Substitutions in a nanobody against a DUF218 domain-containing protein

The target was a DUF218 domain-containing protein from Candidatus Uhrbacteria bacterium.

Target sequence: MNSRRIEAVTVMFCGPHDNDGMVSFRRVDHAITVANRESSPLLLAGDARRGYDLVLFRIRAIEGGVRDVQNLYHPKANTLSDAGSLARQLLTPRFQQVVEILLVTDSWHMARASCMLAGELARICQGRTFTLVSKDVTIGPTPPEHVLDGELRGKEDYLRGAYGQRAVVQPFGKPSAGRV

Starting nanobody, numbered sequentially along the chain: EVQLVESGGGLVQAGDSLRLSCTASGRLSDRYFVAWFRQAPGKEREFVSVISWDRGIPDYADSVRGRFSISADSAKNTVYLQMNSLKPEDTAVYYCAVGDRSRNYYDLFNLESWHWGQGTQVTVSS

Backbone model:
């Protein structure tokens, strides 16, 4: 096992515990499977409103066999901040050799999440090249049309440089597109 | 029905150490997590450290990693939090809590389902 040189990371964009929390734990279980198969660190990016959401996910990952789990905490997490937190973490000495990022999130969110992550990596980690590998998961019903429309608008807003200019909508889970 | 009693709090100077203890009055299941949280005046309760009772696997909030150490003594039914290099921002009431994953791991999501101690005050003066 190549324990000293980290060339790949698995990152999960965590959401708050909306609805019943089961969706969130199924997402973590998928991330555990990906990280174990790749023998990679698992990075959990997300909300720290009370701190315990990421703690529970981290403990579940450790008990699931992941040897190296790290939380990427942000006090008001959204998809943009999750992407930024990962990009800044990749600048630390520990992750200087990373060339591959396995991104775990829901299938319906992957297009926006990967777009924002690629953009923030280019902005923050200038001069480095990464392979982004989508490891999406389908674990609940298809979201309502207005949620899917929010995904498209959020992606478009990010690409235009307009992301975060709009008022924050009180979210069900992750912040809706176009807010900061 | 677990009852938790914290002890070891007090007033110390920045840079000092304290060791907190959390003793359970009832038997702890192998499927329990034992955690420390803290709450400063006017702030929300925040996670500090956790240990799995069966495996002794610890975890820490980033703000205390490298300074605090959690451990368990199964013979004494007690969990310890060794707090080194204390800072004024560590001032808080520290709570011990137990989460039970034996029936449904997802119940740990709701902190209201955990069993909490009464808390012990730690005050760090500059």
């Amino acid at each position: 096992m190549n324990s000293r040189r980290i060339e790949a990371v698995t990152v999960m964009f965590c959401g708050p515990h909306d609805n019943d929390g089961m969706v969130s734990f199924r997402r973590v279980d998928h991330a555990i499977t990906v990280a174990n198969r790749e023998s990679s660190p698992l990075l959990l990016a997300g909300d720290a409103r009370r701190g315990y959401d990421l703690v529970l996910f981290r403990i579940r990952a450790i008990e699931g066999g992941v040897r190296d789990v790290q939380n990427l905490y942000h006090p008001k997490a959204n998809t943009l901040s999750d992407a930024g937190s990962l990009a800044r973490q990749l600048l630390t000495p520990r992750f200087q050799q990373v060339v591959e990022i396995l991104l775990v999130t829901d299938s319906w969110h992957m297009a926006r999440a990967s777009c924002m992550l690629a953009g923030e990596l280019a902005r923050i980690c200038q001069g480095r090249t990464f392979t982004l590998v989508s490891k999406d998961v389908t674990i609940g019903p298809t979201p309502p049309e207005h949620v899917l429309d929010g995904e498209l608008r959020g992606k478009e807003d990010y690409l235009r440089g307009a992301y975060g200019q709009r008022a924050v909508v009180q979210p069900f889970g992750k912040p809706s597109a176009g807010r900061v | 029905e677990v009852q938790l009693v914290e002890s070891g709090g007090g007033l110390v100077q920045a840079g000092d150490s304290l060791r907190l203890s959390c003793t359970a009055s009832g038997r702890l299941s192998d499927r329990y997590f034992v955690a420390w949280f803290r709450q400063a005046p006017g702030k929300e309760r925040e996670f500090v450290s956790v240990i799995s009772w069966d495996r002794g696997i610890p975890d820490y909030a980033d703000s205390v990693r490298g300074r605090f150490s959690i451990s368990a003594d199964s013979a004494k039914n007690t969990v310890y939090l060794q707090m080194n290099s204390l800072k004024p921002e560590d001032t808080a009431v520290y709570y011990c809590a137990v989460g039970d994953r034996s029936r449904n791991y997802y119940d740990l999501f709701n902190l209201e389902s955990w069993h909490w101690g009464q808390g012990t005050q730690v005050t760090v003066s500059s």

Every structure and every effect on binding described here was predicted by computation, not measured.

The first variant put phenylalanine in place of the binder's Arg55, in CDR2, and was predicted to perform on par with the starting design. The arginine had only grazed target Glu63, whereas the ring rested against it. Other contacts shifted with no net benefit, and the starting design remained the incumbent.

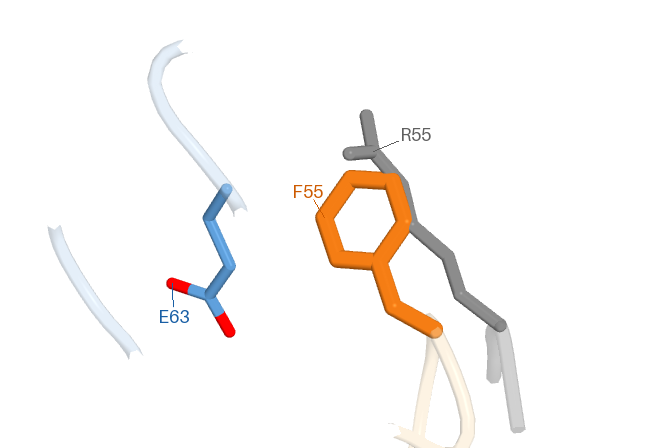
Phenylalanine in place of Arg55 near target Glu63, with the old side chain gray, the new one orange and target residues blue. Throughout, dashed lines are the polar contacts of just the one model drawn; the text goes by what most predictions agree on, which may be fewer bonds.

Threonine in place of the binder's Asp59, in CDR2, worsened predicted affinity. The aspartate had lain against target Arg58 and formed a salt bridge with it, which neutral threonine cannot do. The variant could not be placed reliably on the target, suggesting that the charge pair helped anchor the binder.

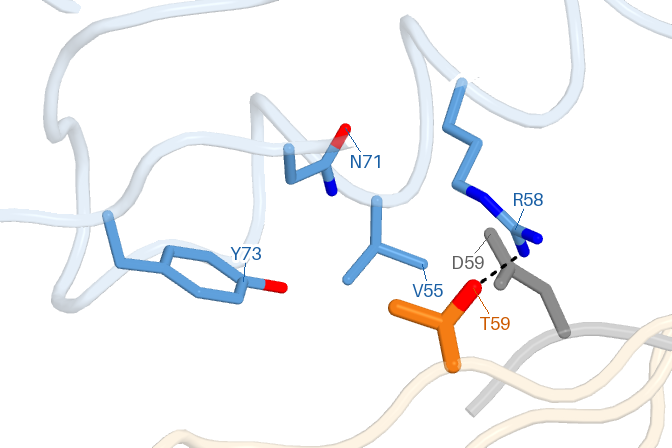
Threonine in place of Asp59, with target Val55, Arg58, Asn71 and Tyr73.

With glutamine in place of Phe109, in CDR3, the binder was expected to bind less readily. The ring had touched target His17 and Phe25, and without it the binding mode became uncertain. A polar amide was probably a poor partner for this aromatic surface.

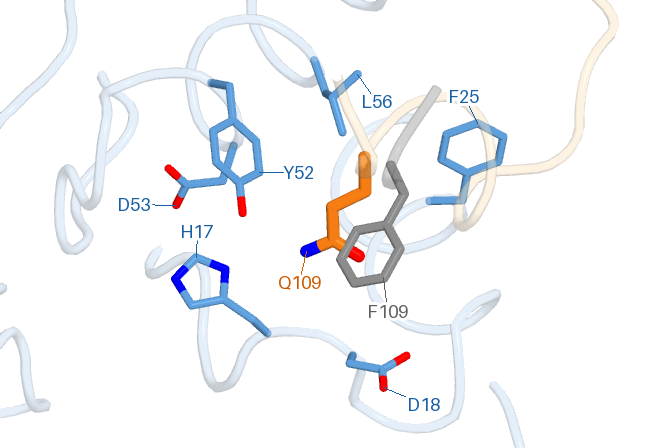
Glutamine in place of Phe109, with target residues including His17, Phe25 and Leu56.

Once leucine stood in place of Phe109, the binder was predicted to bind more tightly. Leucine gave up target His17 but kept Phe25, reached Gly21, Asp53 and Phe57, and made a backbone hydrogen bond to target Tyr52. Binder Phe47 also met target Tyr52, and binder Tyr106 met target Gly21. A smaller side chain that was still hydrophobic apparently let the loop settle better. This variant became the incumbent.

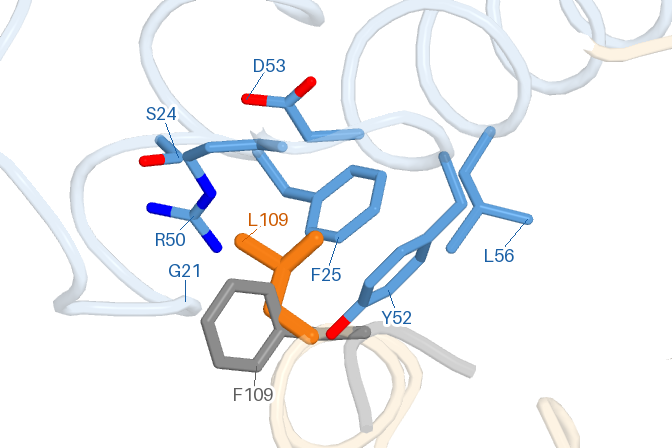
Leucine in place of Phe109, with target residues including Gly21, Phe25, Tyr52 and Asp53.

Tryptophan in place of the binder's Leu108, in CDR3, brought a large loss in computed affinity. The leucine had only brushed target Tyr52 and Leu56, and the variant had no dependable placement. The light contact evidently did not mean there was room for a bulky indole, though no clash could be confirmed.

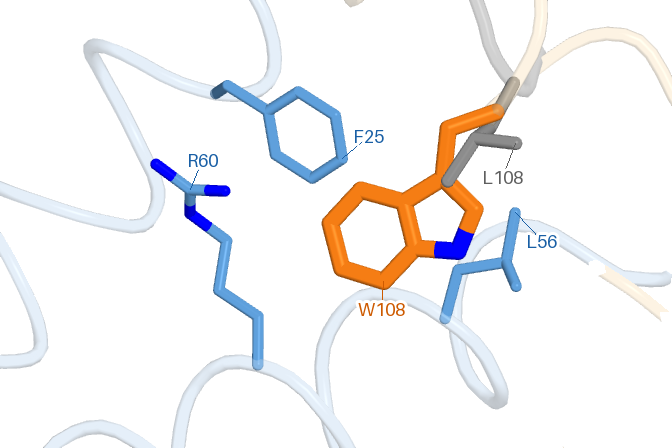
Tryptophan in place of Leu108, with target Phe25, Leu56 and Arg60.

The variant with glutamate in place of the binder's Arg101, in CDR3, performed far worse than the incumbent in the prediction. Arg101 had formed a salt bridge with target Glu63. No clear binding mode survived, probably because the charge reversal turned an attraction into a repulsion.

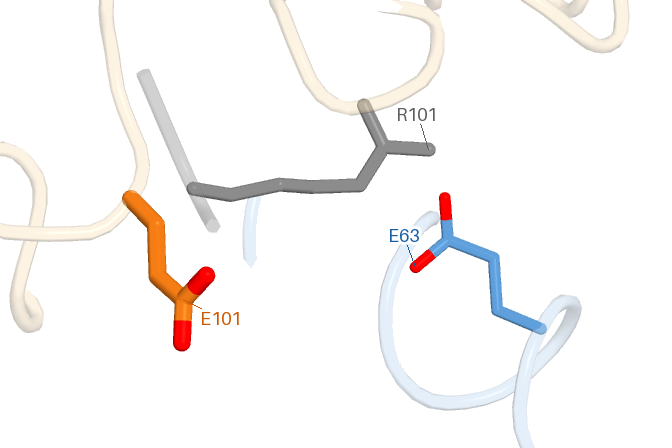
Glutamate in place of Arg101 near target Glu63, with the variant laid onto the earlier design's pose.

Serine in place of the binder's Asp59, together with isoleucine in place of its Asn110 in CDR3, sharply worsened predicted affinity. Asp59 had touched target Val55 and paired with Arg58, while Asn110 had only skimmed target Tyr52. The complex was left unresolved. Losing the salt bridge fitted the threonine result, but the two substitutions could not be weighed separately.

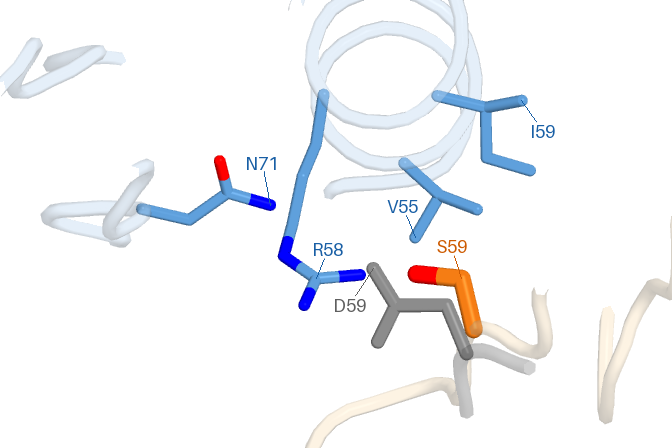
Serine in place of Asp59, with target Val55, Arg58, Ile59 and Asn71.

With lysine in place of Phe33, in CDR1, the binder was expected to bind much less readily. The ring had covered Leu56 and Ile59 on a target helix, and the variant found no convincing position. Burying a charge against these aliphatic side chains was the likely cost.

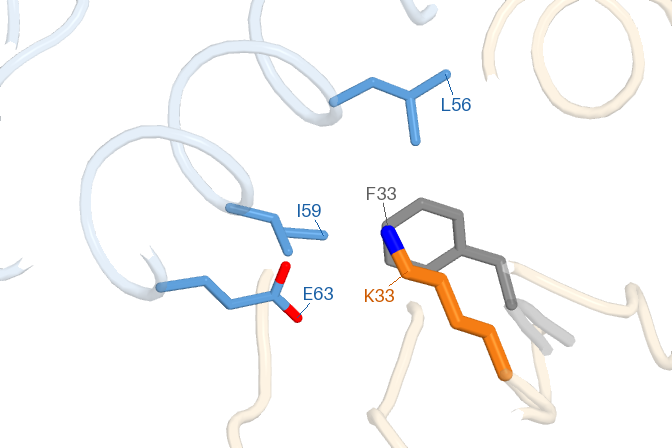
Lysine in place of Phe33, with target Leu56, Ile59 and Glu63.

Once leucine stood in place of Phe33, the modelled binder held the target more tightly. Leucine kept target Ile59 and let go of Leu56. Despite some losses elsewhere, binder Val50 gained target Ile59, binder Phe47 gained target Gly51, and binder Pro58 made a backbone hydrogen bond to target Arg58. The smaller hydrophobe may have let its neighbors approach more closely. This variant became the incumbent, carrying Leu33 and Leu109.

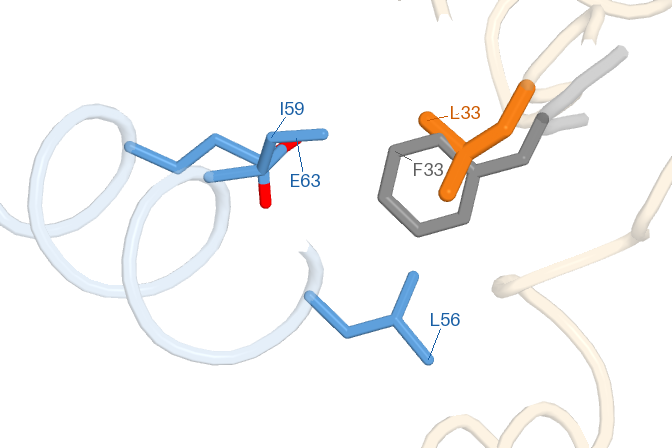
Leucine in place of Phe33, with target Leu56, Ile59 and Glu63.

Arginine in place of the binder's Leu109 gave a loss in predicted affinity. It kept target Phe25, touched Gly21 and formed a salt bridge with Asp53, but it also came near the positive charge of target Arg49 and lost the backbone hydrogen bond to Tyr52. As with glutamine, a polar end seemed to suit this site less than a compact hydrophobe, even with a charged partner available.

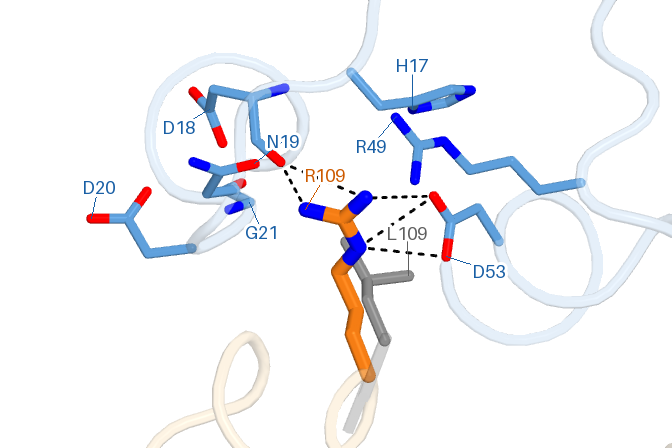
Arginine in place of Leu109, with target residues including Gly21, Arg49 and Asp53.

The variant with valine in place of the binder's Tyr105, in CDR3, was computed to perform worse than the incumbent. Tyrosine had lain against target Phe25 and Arg60 and hydrogen bonded to the backbone of Arg60. Valine, apparently too short, scarcely reached either residue, and contacts gained elsewhere did not compensate.

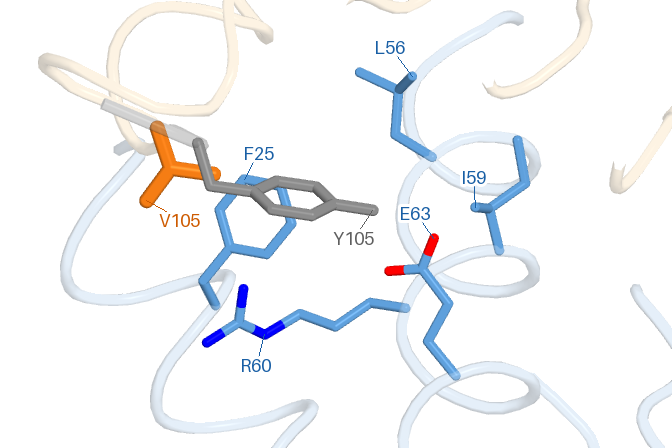
Valine in place of Tyr105, with target residues including Phe25 and Arg60.

Tyrosine in place of the binder's Arg101, combined with tryptophan in place of its Leu108, greatly worsened predicted affinity. The salt bridge to target Glu63 was no longer possible, bulk replaced a light touch on target Tyr52 and Leu56, and no trustworthy complex emerged. Trp108 alone had already been very damaging in an earlier incumbent, so the result said little about Tyr101.

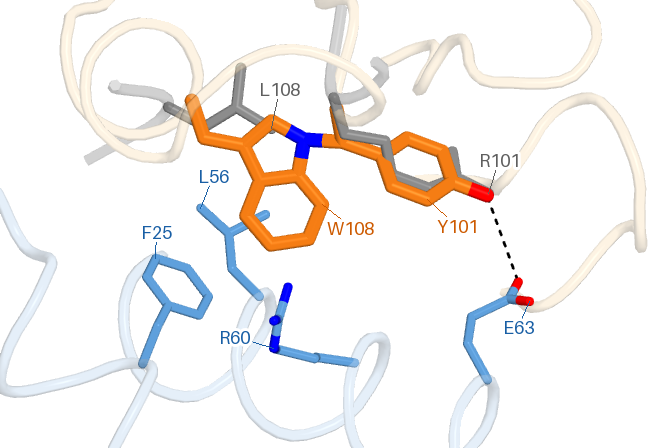
Tryptophan in place of Leu108 and tyrosine in place of Arg101, with target Phe25, Leu56, Arg60 and Glu63.

With lysine in place of Tyr106, in CDR3, the binder was expected to bind less readily. The ring had spread over target Gly21, Met22 and Phe25, whereas lysine touched only Asp20, without a salt bridge. A flat ring probably covered this largely nonpolar helical patch better than a flexible, charged chain.

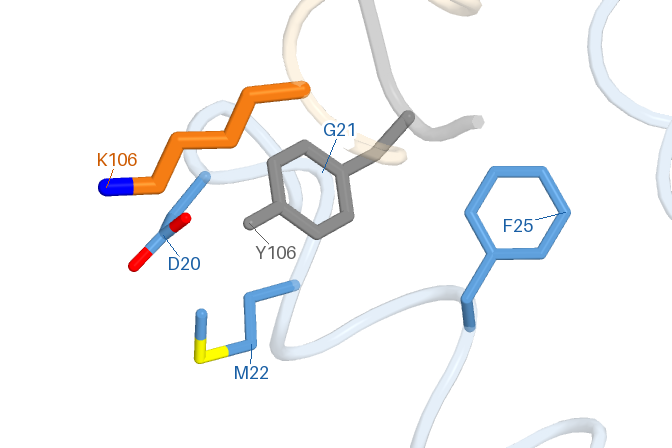
Lysine in place of Tyr106, with target Asp20, Gly21, Met22 and Phe25.

Once leucine stood in place of Tyr105, the binder was predicted to bind more loosely. Leucine held on to target Phe25 but lost both the contact and the hydrogen bond with Arg60, and binder Phe47 left target Gly51. Taken with valine, this suggested that hydrophobicity was not enough here without the reach of an aromatic side chain.

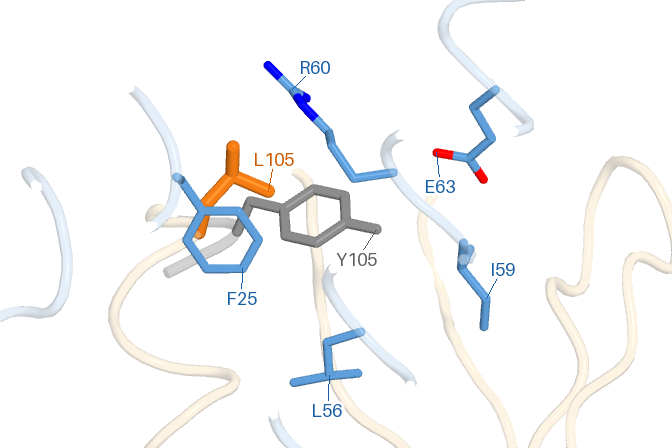
Leucine in place of Tyr105, with target residues including Phe25 and Arg60.

Threonine in place of the binder's Pro58, in CDR2, together with tryptophan in place of its Tyr105, gave a gain in computed affinity. Thr58 kept the backbone hydrogen bond to target Arg58. Trp105 lacked the tyrosine's hydrogen bond but kept target Phe25 and Arg60 and extended to Ile59 and Glu63, while binder Ile57 regained target Ile59. The broader ring was a plausible cause, although neither substitution was tested alone. Both passed into the new incumbent.

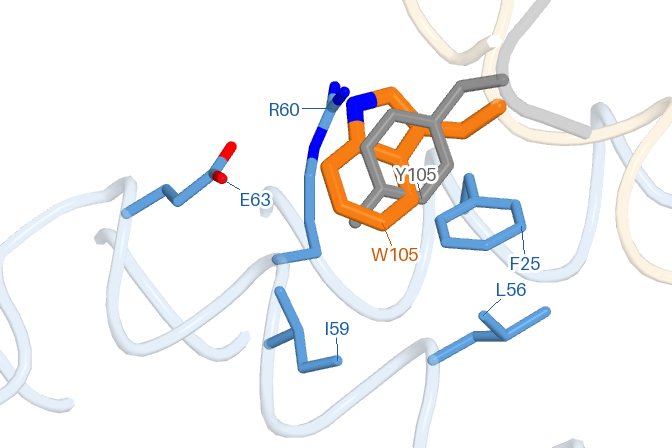
Tryptophan in place of Tyr105, with target Phe25, Leu56, Ile59, Arg60 and Glu63.

The variant with lysine in place of the binder's Glu112, in CDR3, was predicted to perform on par with the incumbent. Neither side chain made a lasting contact with the target, which probably explained why reversing the charge mattered so little. Binder Leu108 picked up target Leu56, but the incumbent was retained.

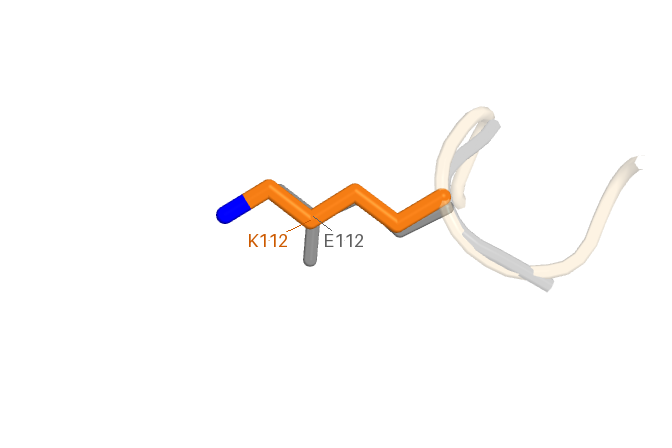
Lysine in place of Glu112, with no target residue near enough to be drawn.

Asparagine in place of the binder's Asp59, with arginine in place of its Tyr106, severely worsened predicted affinity. Asn59 still touched target Val55 but lost Arg58 and the salt bridge. Arg106 kept the tyrosine's partners, target Gly21, Met22 and Phe25, and added Asp20. The contacts pointed toward the missing negative charge, but Tyr106 had also been sensitive to replacement, so either substitution could have contributed.

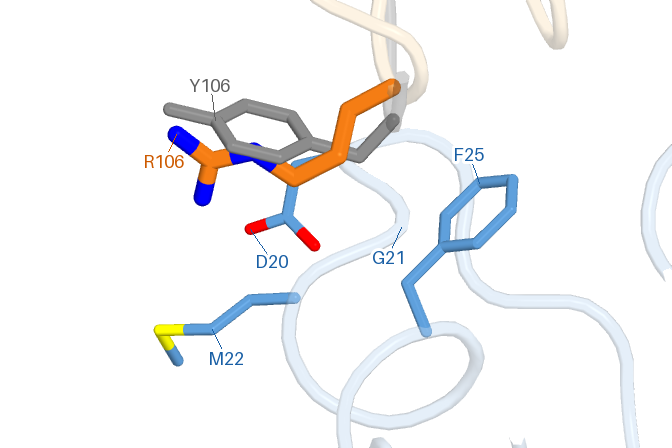
Arginine in place of Tyr106, with target Asp20, Gly21, Met22 and Phe25.

With asparagine in place of Arg31, in CDR1, the binder was expected to bind about as before. Arg31 had formed a salt bridge with target Glu63, while asparagine made no steady contact. That bridge seemed dispensable, perhaps because binder Arg101 also paired with Glu63. The incumbent was retained.

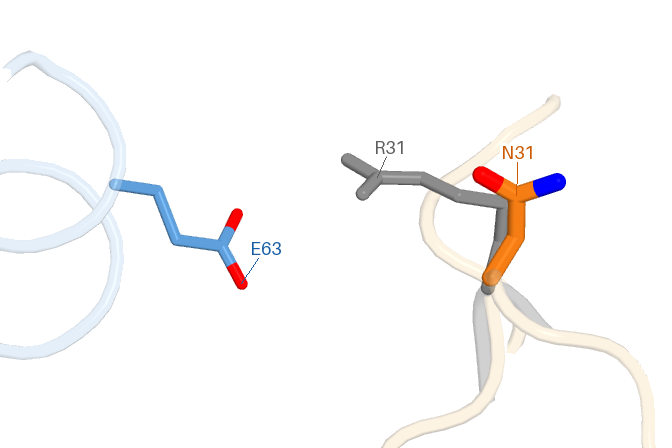
Asparagine in place of Arg31, with target Glu63.

The best design overall carried Leu33, Thr58, Trp105 and Leu109. It was predicted to bind far better than the starting nanobody, and its interface was modelled with confidence.

Final sequence: EVQLVESGGGLVQAGDSLRLSCTASGRLSDRYLVAWFRQAPGKEREFVSVISWDRGITDYADSVRGRFSISADSAKNTVYLQMNSLKPEDTAVYYCAVGDRSRNWYDLLNLESWHWGQGTQVTVSS

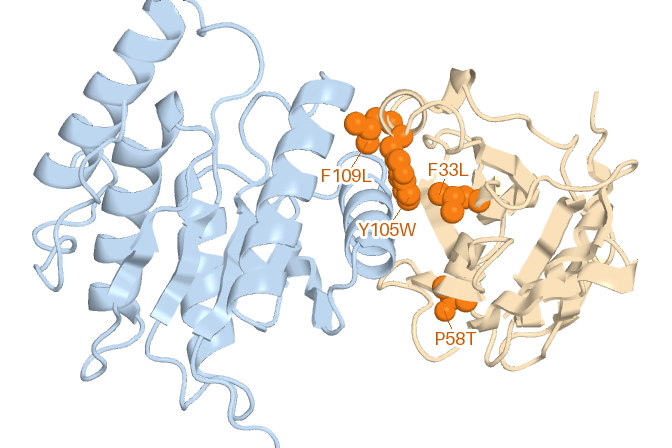
The whole final complex, with the target pale blue, the binder pale orange and the side chains that differ from the start as orange spheres.

The predictions favored a binder that covered the target's helical surface, from Gly21 to Phe25 and from Val55 to Glu63, with well-sized nonpolar side chains. Leucine did better than phenylalanine at binder position 33, against target Ile59, and at position 109, against target Phe25 and Asp53. Large aromatics were favored at binder positions 105 and 106: tyrosine, or tryptophan as tested alongside Thr58, spanning target Phe25 and Arg60, and tyrosine over target Gly21 and Met22. In the final model, binder Phe37, Phe47 and Leu111 met target Tyr52, and binder Val50 and Ile57 met target Ile59, though these positions were never varied.

The predictions also favored keeping the binder's acidic Asp59 opposite target Arg58 and its basic Arg101 opposite target Glu63, while the substitutions at binder positions 31, 55 and 112 made little difference. They argued against neutralizing Asp59, reversing the charge at 101, putting tryptophan at 108, shortening 105 to an aliphatic residue, or placing polar or charged side chains at 33, 106 or 109.